Nanobody variants against a bacterial DZANK-type domain-containing protein

The target, a bacterial DZANK-type domain-containing protein (possibly one domain of it): MAVCNRCGKEMSDASVTTCEGNDSVTYPDGKALPTVPYDPGRLHLPKWFRCPDCNVVPGGRHHSNCDQEYCPNCGGQLISCDCFDAV

The starting nanobody, numbered sequentially along the chain: QVQLVETGGGLVQPGGSLKLSCAASGSTSGIIYYGWYRQAPGKQRELVATMYEDRPEISEDSVKGRFTISRDNAKNTVYLQMNSLKPEDTAVYYCNAISKYYRTTFYWGQGTQVTVSS

All structures and outcomes described here are computed predictions, not laboratory measurements.

The variant P56L/R103H is about as good a predicted binder as the starting design, which remains the incumbent. In CDR3, the binder's Arg103 rests against the target's Asp67, whereas histidine only grazes it. Position 56 in CDR2 has no steady contact as proline or leucine, although neighbouring Arg55 now meets the target's Trp48. The loss and gain may cancel, or both may matter little.

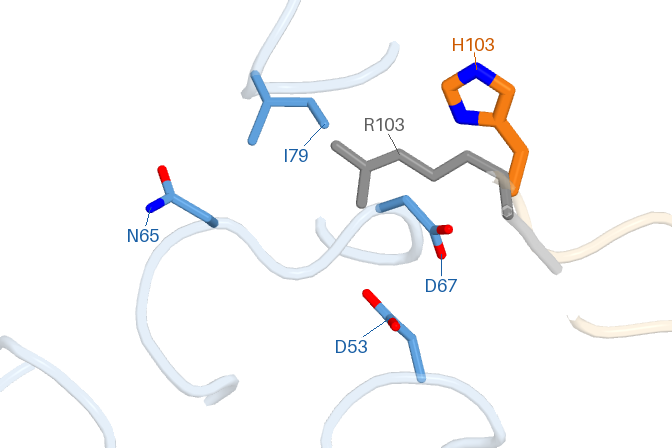
R103H near the target's Asp53, Asn65, Asp67 and Ile79, with the old side chain gray, the new one orange and target residues blue. Dashes in these pictures mark polar contacts in a single prediction; the text goes by what most predictions agree on, which may be fewer bonds.

Y33S/E57Y gives a poorer predicted binder and is set aside. In the incumbent, Tyr33 of CDR1 lies against the target's Leu45, Pro46 and Phe49, while Glu57 of CDR2 touches and hydrogen-bonds to the target's Trp48. The variant has no reliable pose. Serine is probably too small to cover that nonpolar patch, and tyrosine may not reproduce the glutamate's hydrogen bond.

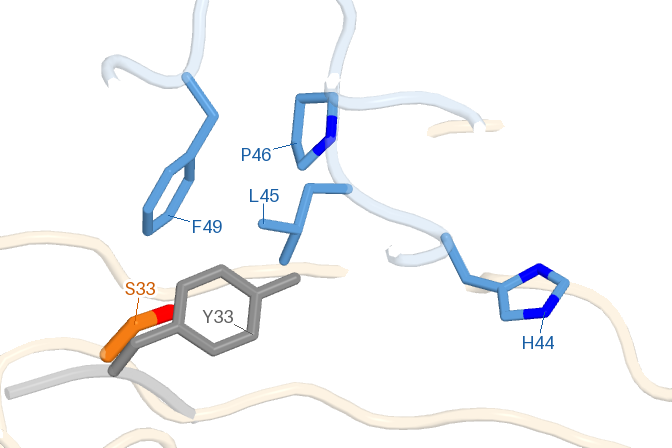
Y33S beside the target's His44, Leu45, Pro46 and Phe49.

With Y101D/T104V, both in CDR3, the nanobody is a better predicted binder, and this variant becomes the incumbent. The binder's Thr104 sits on the target's Pro52 and hydrogen-bonds through its backbone to Asp67. Valine keeps both interactions and also touches the target's Asp53. It has threonine's branched shape with a methyl in place of the hydroxyl, which plausibly suits the proline ring. Position 101 has no steady contact before or after, but a contribution from it cannot be excluded.

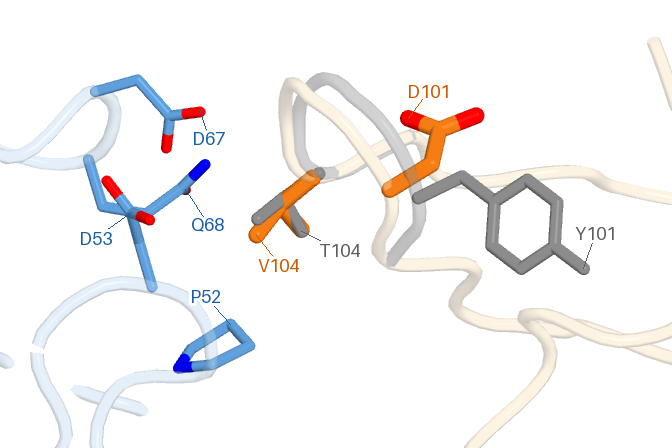
T104V and Y101D with the target's Pro52, Asp53, Asp67 and Gln68.

I98L/V104N is a far poorer predicted binder and is dropped. The incumbent's Ile98, in CDR3, nestles against the target's Leu45 and Phe49, and its Val104 against Pro52 and Asp53. No placement of the variant is trustworthy. Leucine stays hydrophobic but moves the branch point, while asparagine brings a polar amide to the proline, so either could spoil the fit.

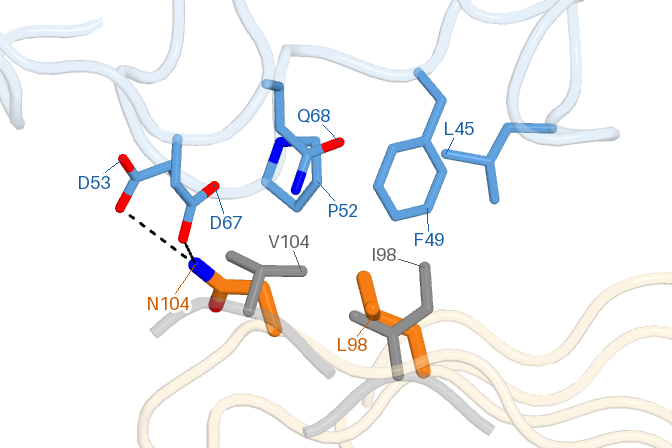
V104N and I98L among the target's Leu45, Phe49, Pro52, Asp53, Asp67 and Gln68.

Y33S/E57Y, now made on the current incumbent, again yields a poorer predicted binder. The pose is once more uncertain. The CDR3 swaps apparently cannot make up for removing both the ring that covers the target's Leu45, Pro46 and Phe49 and the carboxylate beside its Trp48.

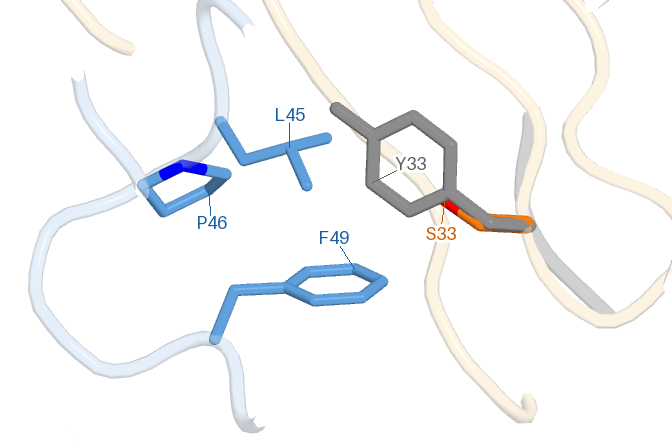
Y33S next to the target's Leu45, Pro46 and Phe49.

Swapping in Y33R/F106A makes a much poorer predicted binder, so the incumbent stands. The binder's Phe106, in CDR3, covers the target's Leu43 and Leu45, so this pair removes two aromatic rings that share Leu45. The complex cannot be placed with confidence. Alanine likely leaves a gap, and arginine brings charge to a largely nonpolar surface.

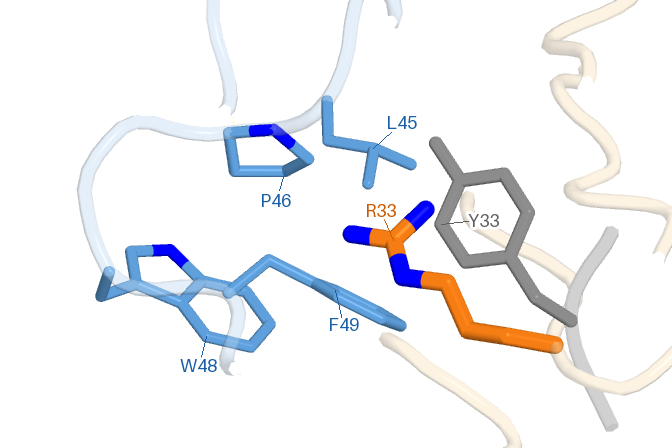
Y33R with the target's Leu45, Pro46, Trp48 and Phe49.

Y52F/F106Y is a better predicted binder and takes over as the incumbent. In CDR2, the binder's Phe52 lies against the target's Trp48 and Phe49 just as tyrosine does, suggesting that the ring is what this aromatic patch needs. At binder position 106, tyrosine keeps the target's Leu43, gives up Leu45, and gains both packing and a hydrogen bond with Gln68. That bond is an appealing explanation, but the two swaps are not tested separately.

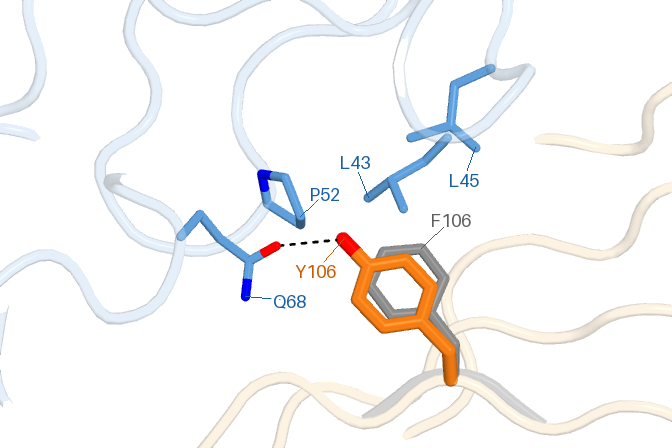
F106Y beside the target's Leu43, Leu45, Pro52 and Gln68.

The variant Y33T/V104Y is a far poorer predicted binder and is not kept. The incumbent's Val104 now fits among the target's Pro52, Asp53 and Gln68, with its backbone still bonded to Asp67. The variant finds no convincing pose. Tyrosine may be too bulky for that niche, and threonine at 33 too short to span the target's Leu45, Pro46 and Phe49.

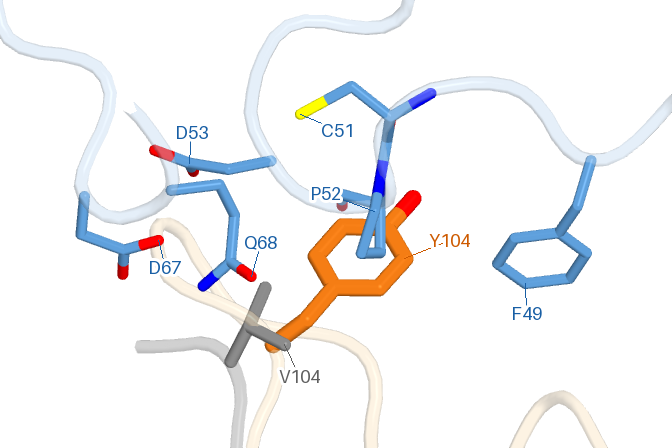
V104Y laid onto the earlier design's pose, with the target's Phe49, Cys51, Pro52, Asp53, Asp67 and Gln68.

I98Y/V104H also produces a much poorer predicted binder. Two compact, branched binder side chains, one on the target's Leu45 and Phe49 and the other on Pro52, Asp53 and Gln68, become flat rings. Crowding is a reasonable guess, though without a dependable pose it cannot be assigned to either site.

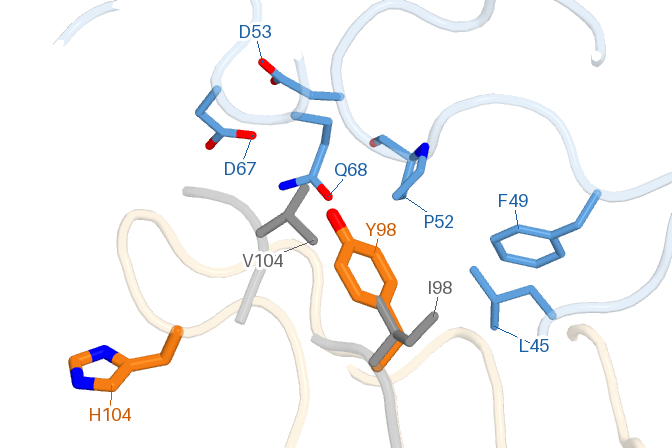
V104H and I98Y laid onto the earlier design's pose, near the target's Leu45, Phe49, Pro52, Asp53, Asp67 and Gln68.

With K100N/R103Y the design is a far poorer predicted binder, and the incumbent holds. Its Lys100, in CDR3, touches the target's Pro52 and hydrogen-bonds to the backbone of Pro52 and Asp53, while its Arg103 only brushes Asp67 and Ile79. The variant's pose is unresolved. Two positive charges disappear beside two target aspartates, and asparagine may lack the reach for lysine's bonds. Because the earlier variant with His103 holds level, position 100 is the likelier cause.

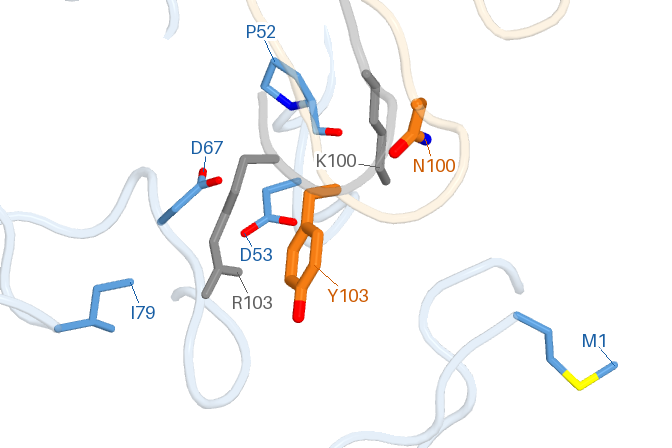
K100N and R103Y with the target's Met1, Pro52, Asp53, Asp67 and Ile79.

Y33K/V104N comes out a much poorer predicted binder. It has no reliable pose, and both swaps put polar groups where the incumbent packs closely: lysine at the target's Leu45, Pro46 and Phe49, and asparagine at Pro52. The cost of burying those groups could be responsible.

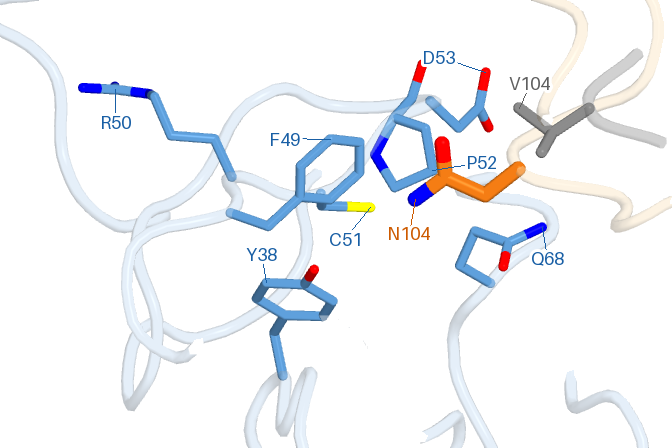
V104N laid onto the earlier design's pose, amid the target's Tyr38, Phe49, Arg50, Cys51, Pro52, Asp53 and Gln68.

For E57W/R103L, the result is a far poorer predicted binder. The binder's Glu57 hydrogen-bonds to the target's Trp48, presumably through the indole NH, and tryptophan has no comparable acceptor. Leucine at 103 removes a charge near the target's Asp67. No dependable pose emerges, but with both tyrosine and tryptophan at 57 appearing in poorer variants, a large ring seems an unsuitable substitute for the carboxylate.

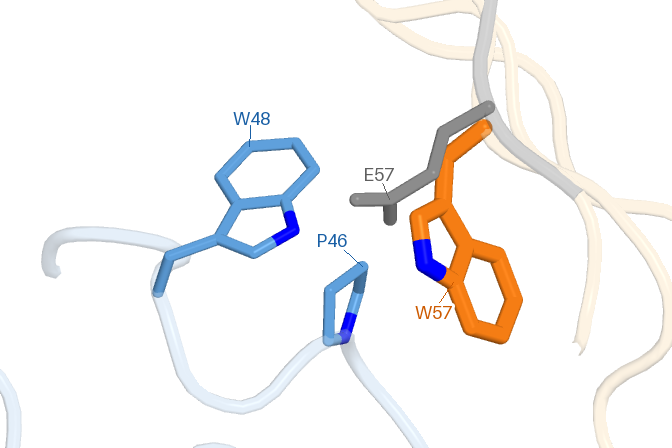
E57W laid onto the earlier design's pose, beside the target's Pro46 and Trp48.

Y33A/Y106T leaves the nanobody a much poorer predicted binder, and it too is discarded. Its position on the target is uncertain. Alanine can hardly cover the target's Leu45, Pro46 and Phe49, and threonine, despite its hydroxyl, is probably too short to bridge Leu43 and Gln68 as the binder's Tyr106 does.

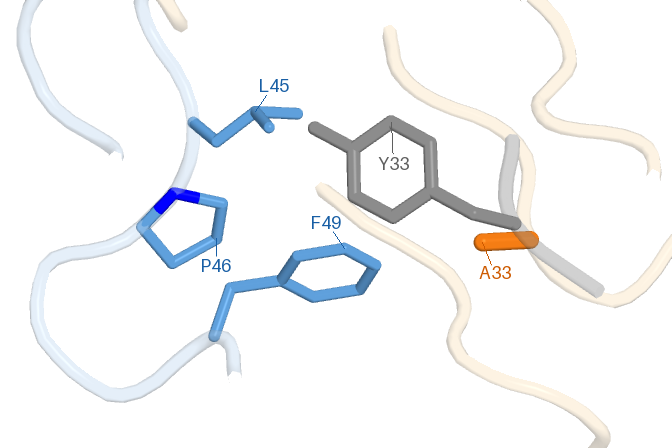
Y33A laid onto the earlier design's pose, with the target's Leu45, Pro46 and Phe49.

Y34R/P56L makes a better predicted binder and is the new incumbent. Neither binder position 34, in CDR1, nor 56 contacts the target steadily before or after. The binder's Arg55 does come to rest on the target's Trp48, as it does in the other variant that introduces P56L, so removing the proline may free CDR2 to shift. That earlier variant shows no gain, however, and the contacts do not fully explain this one.

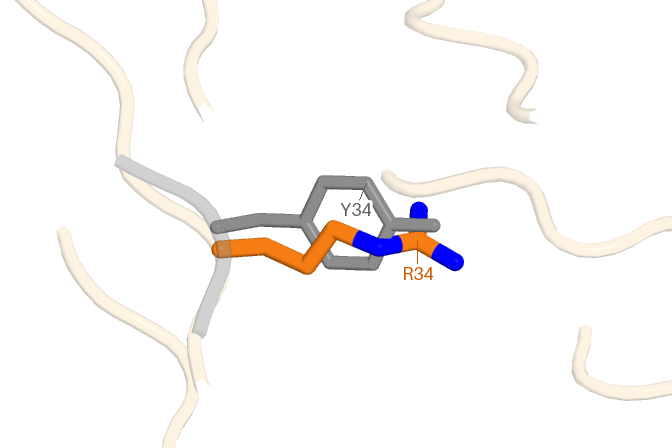
Y34R, with no target residue close enough to be drawn.

The pair F52V/R55W is a far poorer predicted binder and is not carried forward. The binder's Val52 still touches the target's Trp48 and Phe49, but Trp55 loses the contact that arginine makes with Trp48. Valine probably covers less of these rings than phenylalanine, and any cation–π attraction from the arginine is gone.

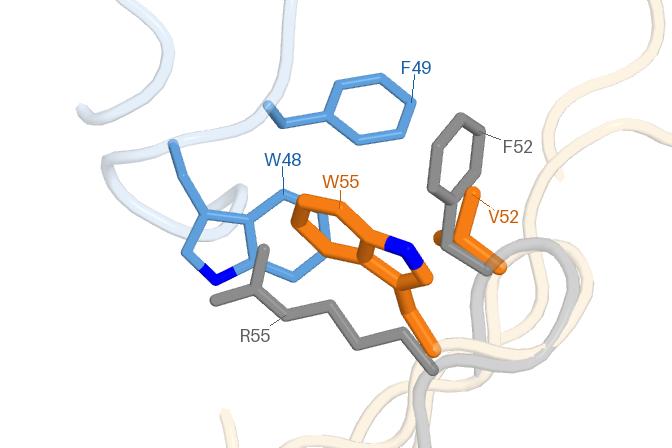
F52V and R55W near the target's Trp48 and Phe49.

R55Y/I98L gives a poorer predicted binder, leaving the incumbent in place. The binder's Tyr55 still meets the target's Trp48, and its Leu98 keeps Leu45 and Phe49 while adding Pro52. Elsewhere, the binder's Thr50 gains contact with Trp48, but its Glu57 stops packing against that residue and its Tyr106 stops packing against Gln68. The new side chains seem to be accommodated at the expense of the fit around them.

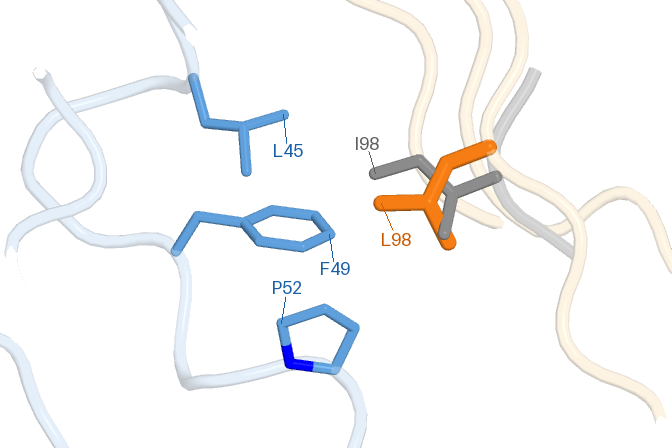
I98L with the target's Leu45, Phe49 and Pro52.

With F52Y/K100E, the nanobody is a much poorer predicted binder, and the incumbent is retained. Its Lys100 forms a salt bridge with the target's Asp53 and a hydrogen bond to that residue's backbone. The variant has no credible pose. Tyrosine at binder position 52 sits on the target's Trp48 and Phe49 in earlier designs, so repulsion between Glu100 and the target's Asp53 is the more probable cause.

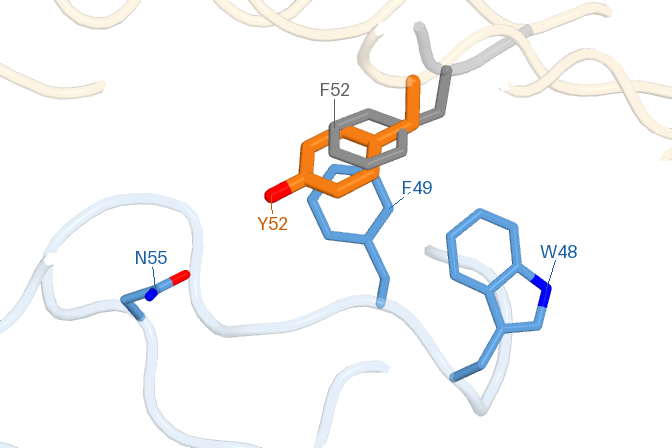
F52Y beside the target's Trp48, Phe49 and Asn55.

The best design overall carries Y34R/Y52F/P56L/Y101D/T104V/F106Y. It is a far better predicted binder than the starting nanobody, although confidence in its modelled interface is only moderate.

Its sequence: QVQLVETGGGLVQPGGSLKLSCAASGSTSGIIYRGWYRQAPGKQRELVATMFEDRLEISEDSVKGRFTISRDNAKNTVYLQMNSLKPEDTAVYYCNAISKDYRVTYYWGQGTQVTVSS

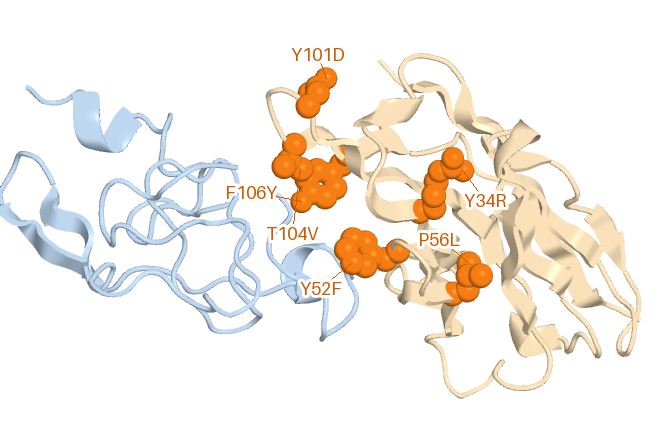
The whole final complex, with the target pale blue, the binder pale orange and the side chains that differ from the start as orange spheres.

The predictions favor a binder that covers the target's mostly nonpolar, largely loop-borne stretch from Leu43 to Phe49. That means a large aromatic at binder position 33 over Leu45, Pro46 and Phe49, isoleucine at 98 against Leu45 and Phe49, and a ring at 52 against Trp48 and Phe49. The binder's Arg55 and Glu57 attend Trp48, the latter as a hydrogen-bond acceptor. Its Tyr37 bonds to the backbone of the target's His44, and its Leu47 and Thr50 rest on Pro46, though these three are never varied.

On the more polar side, the predictions favor lysine at binder position 100 for the target's Asp53, a small branched hydrophobe at 104 on Pro52 with its backbone bonded to Asp67, and tyrosine at 106 linking Leu43 to Gln68. They disfavor small or charged residues at 33, shrinking 52 or 106, large rings at 55, 57 or 98, rings or an amide at 104, and losing the positive charge at 100. Every variant combines two swaps, so these preferences are inferred from patterns, with no single swap isolated.